Editing a nanobody against an [Fe-S]-binding protein

The surface this nanobody covers combines a short helical stretch, carrying both greasy and charged side chains, with neighbouring strands and loops. It belongs to an [Fe-S]-binding protein from Verrucomicrobiota, whose sequence here may be a single domain. Every structure and outcome below comes from prediction, and no binding was measured.

The target sequence is: MTTPTTHSGSTGPKVGSEKLVKLSEAAASHLMGLLQKKEYPMGALKVSVVGGGCSGLQYQMELVPGAGPKDIVVESRGVRISVDPKSAVFISGSEVDFSTDLLKGGFRVTNPNARATCSCGDSFST

The starting nanobody is: QVQLQESGGGLVQAGGSLRLSCAASGRILYPYAHGWFRQAPGTEREFVAAIEWDETETYYADSVKGRFTISIDKAKNTVYLQMNSLKPEDTAVYYCAADAEDEDTYADVYWGQGTQVTVSS

The predicted pose of the binder on its target:
């Protein structure tokens, strides 16, 4: 058993707050169900910013069994979000939402620090 | 407490150049990435450029590609934004941001106070 990670050690992921990124109630509820189905007891939603979307940037979201060692981890509404350091700069202040809208259903990111991002290249994987 | 300080803003004629600097003070031990954002009056803040501290990847908004260059001087713990071929549309307050640990040793993203860039026609 490894020693639990603390902010003073530098072993394991860093802890962030909901100021960095948060989940809506709908997103958290949906993710809890998905994480239970995957049987990921330390699971998280990994959020990354990549290139190639219609505004030059897009979000990649993935369920992961645990956060990476360099990631920043935020717990929001009982669900862990994991963000790599470069992506944290882009997404600071963002909210991840989930919609069952027939036309625009799925996960979406609302980012107050950038122009409205196009979701046409964003992805979610399990 | 972590503080970011922008400098290098000012008034410049269209077609001119400016270099913005973002220096970190306080207890920034391991910056992971830096970014530049800007906001003009009556608009939302928009992304301009970002760079990973290890310099492996850079990112630019389409409106500035080919004109702006982000870079790092690790010895000075300073990030630069070289702005060439400036246009009146580039007029804004420019903010830098960085990953940093706060006083409670939580990782978060911190912002500078901004520096004004005004491009006259």
């Amino acid at each position: 058993m490894t020693t639990p990670t603390t902010h003073s050690g530098s072993t394991g992921p860093k802890v962030g707050s909901e100021k960095l990124v948060k989940l809506s109630e709908a997103a958290a509820s949906h993710l809890m169900g998905l994480l239970q189905k995957k049987e990921y007891p330390m699971g998280a939603l990994k959020v990354s910013v990549v290139g190639g979307g219609c505004s030059g940037l897009q979000y990649q979201m993935e369920l992961v069994p645990g956060a990476g060692p360099k990631d920043i981890v935020v717990e929001s509404r009982g669900v862990r979000i994991s963000v790599d350091p470069k992506s944290a700069v882009f997404i600071s202040g963002s909210e991840v939402d989930f919609s069952t809208d027939l036309l625009k259903g799925g996960f979406r990111v609302t980012n107050p620090n950038a122009r409205a991002t196009c979701s046409c290249g964003d992805s979610f994987s399990t | 407490q972590v503080q970011l300080q922008e400098s290098g803003g000012g008034l410049v004629q269209a077609g001119g150049s400016l270099r913005l600097s973002c220096a970190a003070s306080g207890r920034i031990l391991y910056p992971y990435a830096h970014g530049w954002f800007r906001q003009a009056p009556g608009t939302e803040r928009e992304f301009v450029a970002a760079i990973e501290w290890d310099e492996t990847e850079t990112y630019y908004a389409d409106s500035v590609k080919g004109r702006f260059t982000i870079s790092i001087d690790k010895a000075k713990n300073t990030v630069y934004l070289q702005m060439n071929s400036l246009k009146p549309e580039d007029t804004a307050v420019y903010y830098c941001a960085a990953d940093a640990e706060d006083e409670d040793t939580y990782a978060d993203v911190y912002w500078g106070q901004g520096t004004q860039v005004t491009v006259s026609s």

Numbering is sequential along each chain rather than by an antibody scheme. Edited residues always belong to the nanobody, and the residues they contact belong to the target. Each variant is compared with the parent sequence, meaning the best design so far.

The first variant has arginine in place of Gly35, arginine in place of Asp99 and phenylalanine in place of Asp104. Gly35 in CDR1 grazes Val89; in CDR3, Asp99 rests on Pro85 and Val89, and Asp104 has no steady partner. The predicted effect is negative, and no reliable pose emerges. Two long, charged side chains may be hard to fit beside Val89, though the edits cannot be judged separately.

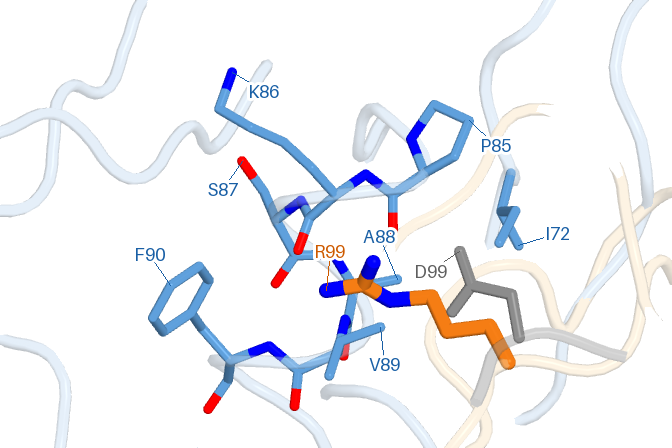
Arginine in place of Asp99, overlaid on the parent pose near target Pro85 and Val89, with the old side chain gray, the new one orange and the target's residues blue. Here and below, any dashes link polar atoms that lie close in one sampled model; only those that persist from model to model count as bonds in the text.

Next comes methionine in place of Ala33, a CDR1 residue lying against Lys86. This variant is expected to be a weaker binder. The model cannot place it with confidence, perhaps because there is little room for a longer side chain against the helix.

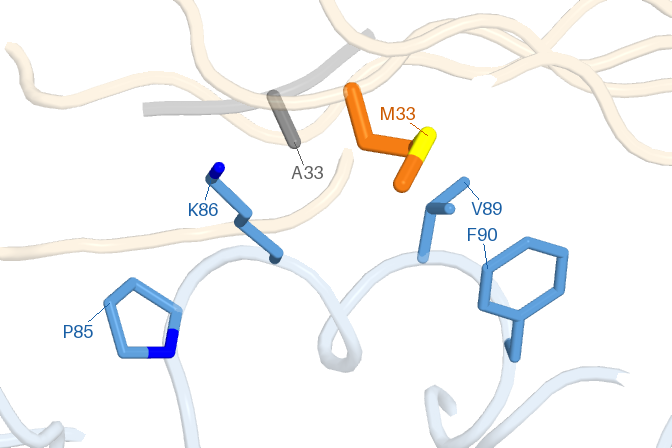
Methionine in place of Ala33, with target Pro85, Lys86, Val89 and Phe90.

Another variant combines aspartate in place of Glu52, leucine in place of Asp99 and asparagine in place of Thr105. Glu52 in CDR2 forms a salt bridge with Lys86, Asp99 touches Pro85 and Val89, and Thr105 in CDR3 has no lasting contact. The result is superior by the score and becomes the parent sequence. Leu99 packs against Ile72, Pro85 and Ala88, while Asn105 only brushes Val15. Asp52 hydrogen-bonds to the Lys86 backbone, despite the like charge of target Asp84 nearby, and the nanobody's Glu57 takes over the salt bridge. Removing a charge from a hydrophobic patch plausibly helps, but the three edits share the credit.

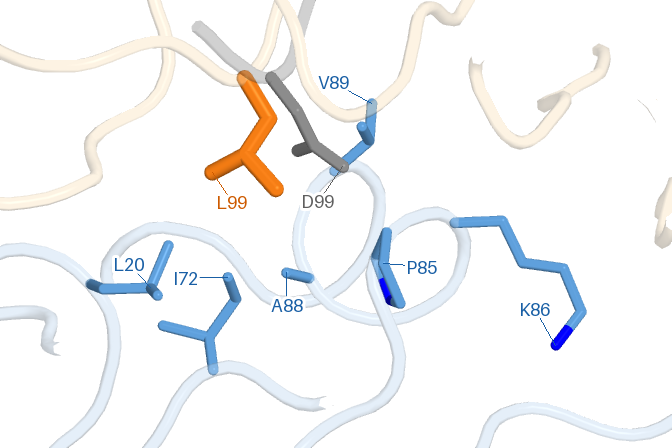
Leucine in place of Asp99, with target Ile72, Pro85 and Ala88.

Isoleucine in place of Ala50 follows, at a CDR2 position now touching Lys86. The predicted effect is positive, and the edit is kept. Ile50 reaches Val89 as well as Lys86, and the nanobody's Tyr59 gains contact with target Leu57. The branched side chain probably fills space that alanine leaves empty.

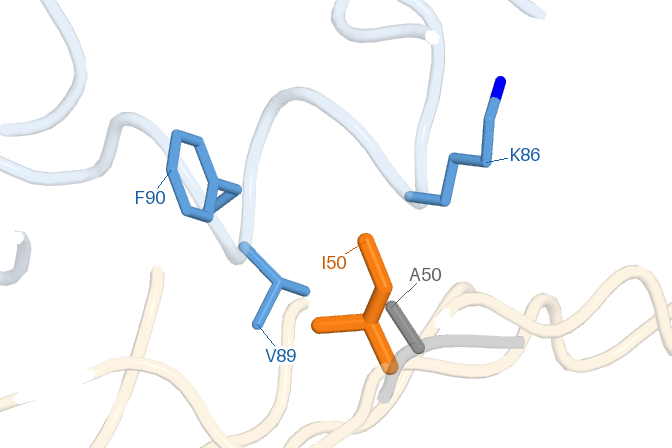
Isoleucine in place of Ala50, with target Lys86, Val89 and Phe90.

In CDR1, a variant carries arginine in place of Tyr30, which skims His7, and leucine in place of Tyr32, which lies on Lys14 and Pro85. It is expected to be a stronger binder, so both edits carry forward. Leu32 keeps the same partners, and Asn105 gains a backbone hydrogen bond with Val15. However, Arg30 sits near the like-charged Lys14, and Glu101 loses its salt bridge to that lysine, so the contacts only partly explain the gain.

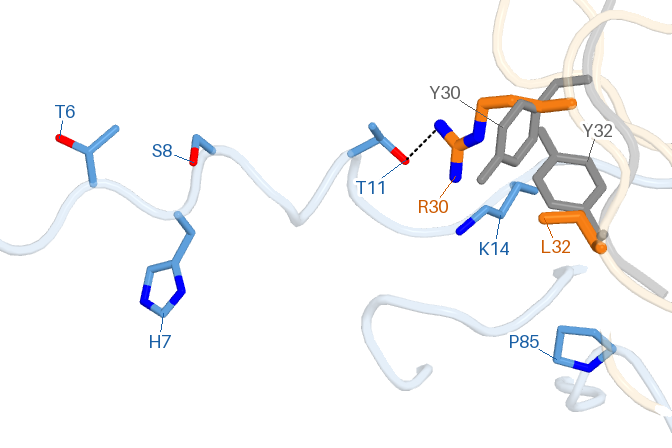
Arginine in place of Tyr30 and leucine in place of Tyr32, with target His7, Lys14 and Pro85.

Two CDR2 edits come next: valine in place of Ile51, which scarcely meets Lys86, and glutamine in place of Glu57, its salt-bridge partner. Predicted binding is about the same, and the parent sequence stands. Val51 remains marginal, while Gln57 hydrogen-bonds to Lys86, suggesting that a neutral polar partner can serve this lysine.

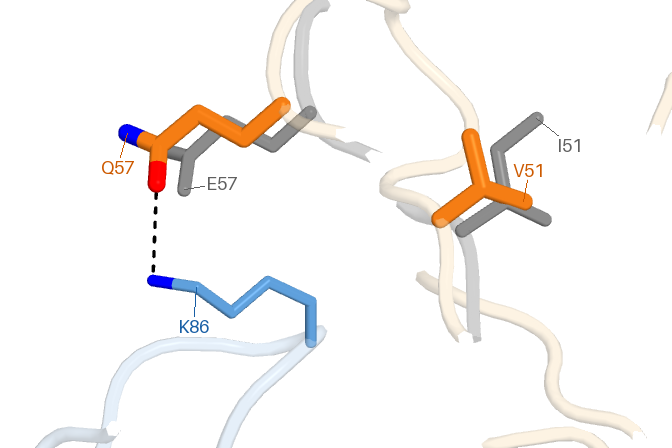
Valine in place of Ile51 and glutamine in place of Glu57, with target Lys86.

The following variant has alanine in place of Gly35, leucine in place of Ile50 and leucine in place of Glu101. The old residues graze Val89, touch Lys86 and lean on Lys14, respectively. It is inferior by the score. Each replacement keeps that partner, but the pose shifts, and the nanobody's Leu32 and Ala33 lose their hold on Pro85. Added or redistributed bulk beside the helix may be responsible.

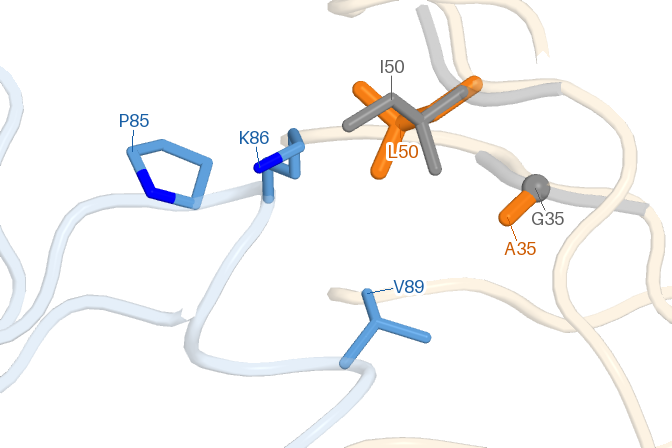
Leucine in place of Ile50 and alanine in place of Gly35, with the parent overlaid on the new pose near target Pro85, Lys86 and Val89.

Valine in place of Pro31 and valine in place of Ala100 alter CDR1 and CDR3 residues with no steady target contact. The predicted effect is positive, and this becomes the parent sequence. Neither valine engages the target. Framework Arg45 gains contact with Asn113 while Phe47 loses a backbone hydrogen bond there, leaving no clear explanation in the contacts.

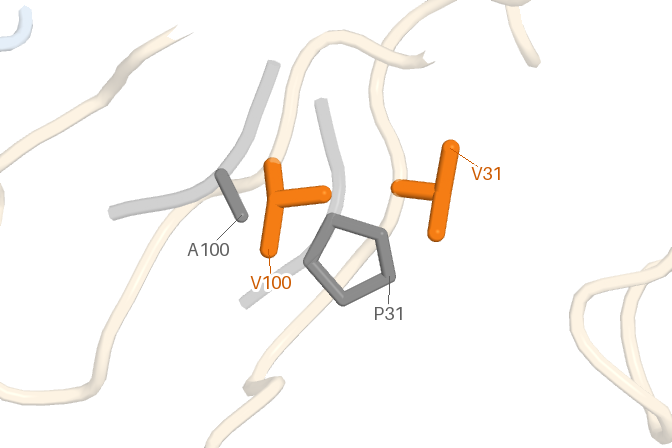
Valine in place of Pro31 and of Ala100, with no target residue close enough to draw.

Aspartate in place of Leu32, which touches Lys14 and Pro85, is then paired with leucine in place of Glu101, which touches Lys14. The predicted effect is neutral, and neither is kept. Asp32 forms a salt bridge with Lys14 and still meets Pro85, while Leu101 rests on the lysine. Moving an acid between these positions may simply be an even trade.

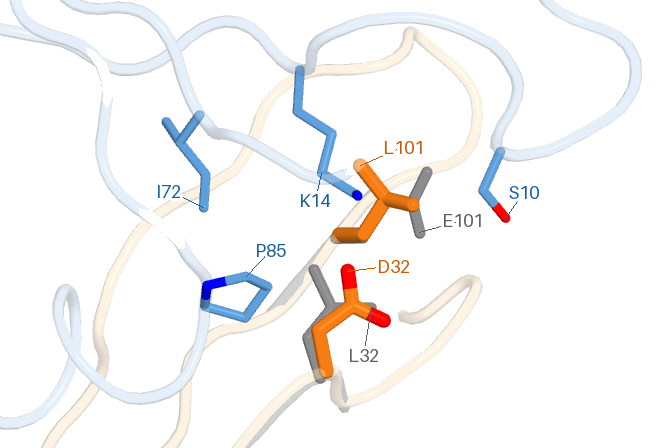
Aspartate in place of Leu32 and leucine in place of Glu101, with target Lys14 and Pro85.

A further variant has leucine in place of Ala33, methionine in place of Tyr59 and threonine in place of Asn105. Ala33 touches Pro85; Tyr59 in CDR2 spans target Val50, Gly51, Leu57 and Lys86; Asn105 hydrogen-bonds to the backbones of Pro13 and Val15. A weaker binder is expected. The pose moves, with Leu33 on Lys86 and Val89, Met59 on Phe90, and Thr105 without those hydrogen bonds. Framework Phe37 and Trp111 also leave Asn113. Crowding at position 33 would fit the earlier methionine result, though it is not isolated here.

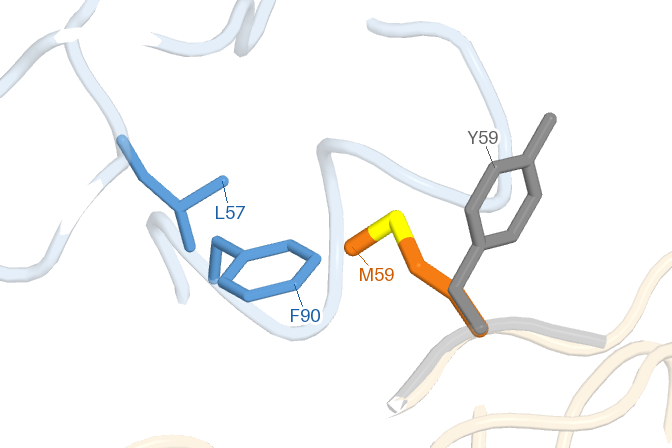
Methionine in place of Tyr59, with the parent overlaid on the new pose near target Leu57 and Phe90.

Tyrosine in place of Asp52, tyrosine in place of Leu99 and alanine in place of Tyr106 arrive together. Asp52 now only grazes Lys86, Leu99 covers Ile72, Pro85 and Ala88, and Tyr106 in CDR3 lies on Thr5 and Val15. The predicted effect is strongly negative. Tyr52 hydrogen-bonds to Asp84 and touches Lys86, but the Glu57 salt bridge disappears. Tyr99 loses Pro85, and Ala106 hardly reaches Val15. The new rings may be too bulky, and the lost packing could add to the cost.

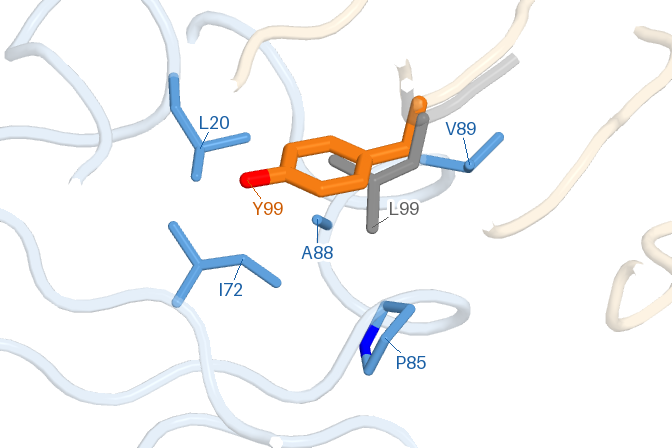
Tyrosine in place of Leu99, with target Ile72, Pro85 and Ala88.

Asparagine in place of Asp52, lightly touching Lys86, accompanies tryptophan in place of Tyr59, which spans the target strands and Lys86. By the score, this is level with the parent sequence, which stays. Asn52 has no steady contact, and Trp59 settles on Val49, Lys86 and Ser87, apparently exchanging one set of contacts for a comparable one.

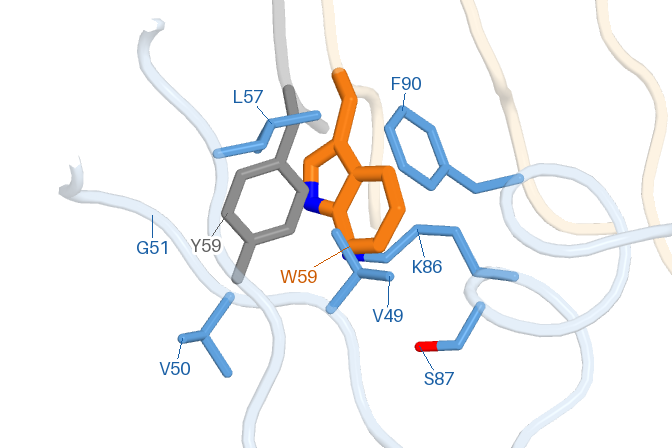
Tryptophan in place of Tyr59, with target Val49, Leu57, Lys86 and Ser87.

The next pair is serine in place of His34, a CDR1 residue brushing Val89, and glycine in place of Asn105, which bonds to Pro13 and Val15. Expected binding hardly changes, and the pair is set aside. Ser34 stays peripheral. Gly105 loses the Pro13 bond but keeps the backbone bond to Val15, which needs no side chain. The Glu57 salt bridge goes, perhaps offset by new ones to target Lys70 and Arg115.

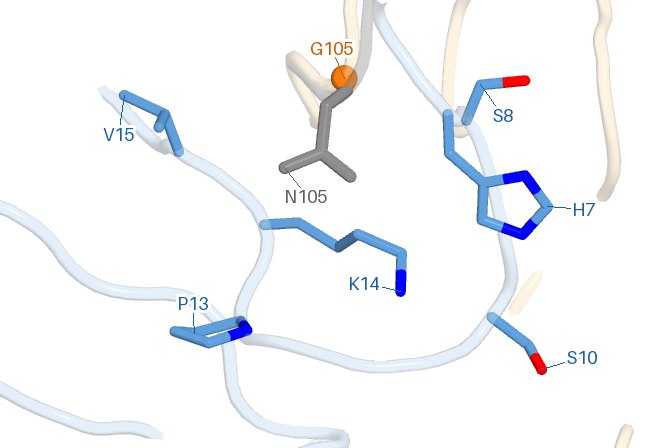
Glycine in place of Asn105, with target Pro13, Lys14 and Val15.

Glutamate in place of Ala107 changes a CDR3 residue that nestles against Lys14 and Ile72 and pairs its backbone with Val15. The variant is far inferior by the score. Glu107 still touches Lys14 and hydrogen-bonds to the Val15 backbone, but it loses Ile72, and Asn105 loses both its hydrogen bonds. A larger, charged side chain probably disturbs the close fit of the two loops, even with a lysine nearby.

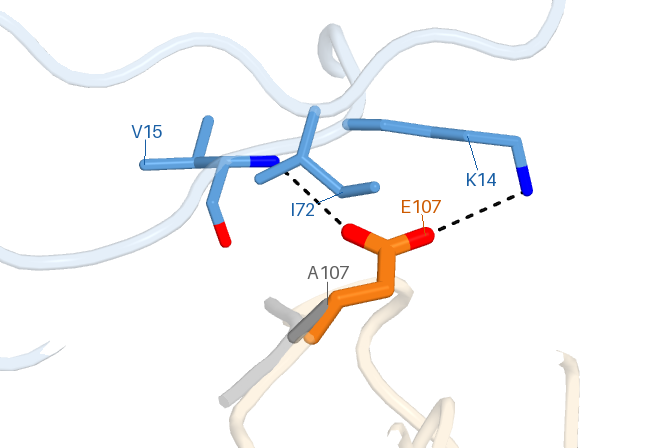
Glutamate in place of Ala107, with target Lys14, Val15 and Ile72.

Arginine in place of Ile50, which contacts Lys86 and Val89, comes with serine in place of Val109, a CDR3 residue on Ser92. A much weaker binder is expected, and no dependable pose is found. Arginine would bring positive charge beside a lysine and a hydrophobic valine, while serine offers less packing surface; either could contribute.

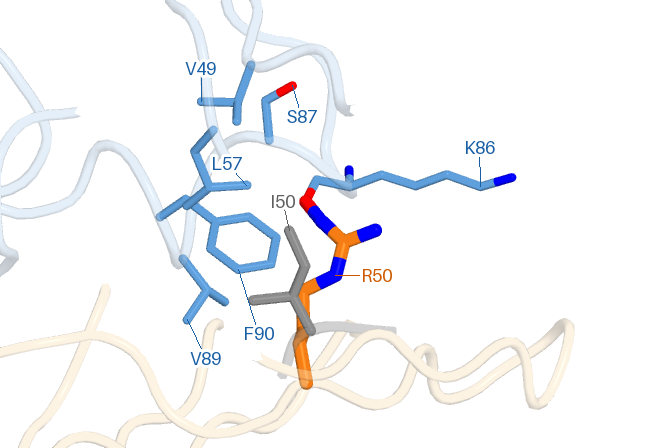
Arginine in place of Ile50, with target Lys86, Val89 and Phe90.

Another variant has asparagine in place of Tyr59, valine in place of Ala97 and arginine in place of Tyr106. Tyr59 covers the strands and Lys86, Ala97 in CDR3 skims Val89, and Tyr106 touches Thr5 and Val15. The predicted effect is negligible, and the parent sequence is retained. Asn59 keeps only Leu57 and Arg106 just brushes Val15, while Val97 packs against Val89 as Phe37 loses that contact. Either Val97 compensates or neither ring is essential.

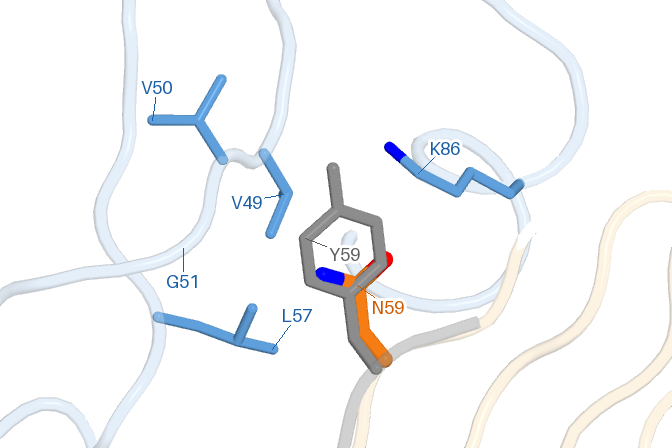
Asparagine in place of Tyr59, with target Val50, Gly51, Leu57 and Lys86.

The best design overall is the variant that introduced Val31 and Val100, which also carries Arg30, Leu32, Ile50, Asp52, Leu99 and Asn105. It is far superior to the start by the score, and its interface is predicted with confidence.

Its sequence is: QVQLQESGGGLVQAGGSLRLSCAASGRILRVLAHGWFRQAPGTEREFVAIIDWDETETYYADSVKGRFTISIDKAKNTVYLQMNSLKPEDTAVYYCAALVEDEDNYADVYWGQGTQVTVSS

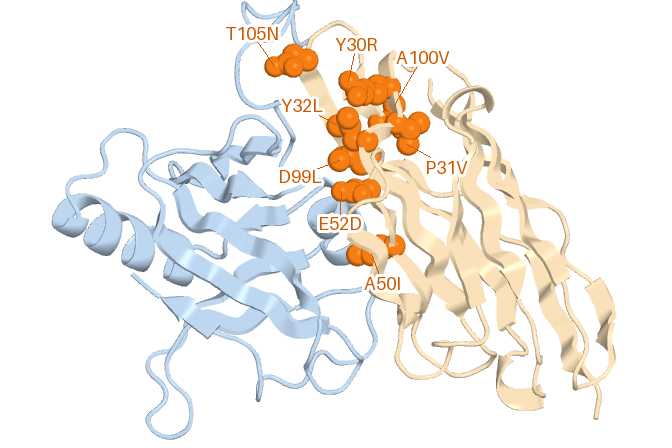
The final complex, with the target pale blue, the nanobody pale orange and side chains that differ from the start as orange spheres.

The predictions favor moderately sized hydrophobic side chains around the target's helix: isoleucine at nanobody position 50 against Lys86 and Val89, and leucine at 99 against Ile72, Pro85 and Ala88. They favor alanine at 33 and 107, with the backbones of 105 and 107 bonded to target Val15. Framework Phe37, Arg45, Phe47 and Trp111 complete the modelled interface around target Leu57, Val89, Phe90 and Asn113. Position 57 suits an acidic or neutral polar partner for Lys86, and positions 32 and 59 appear tolerant. The clearest things to avoid are extra bulk at 33 and glutamate at 107; on evidence from combined edits, the predictions also disfavor arginine near the helix at 35, 50 or 99, and tyrosines at 52 and 99.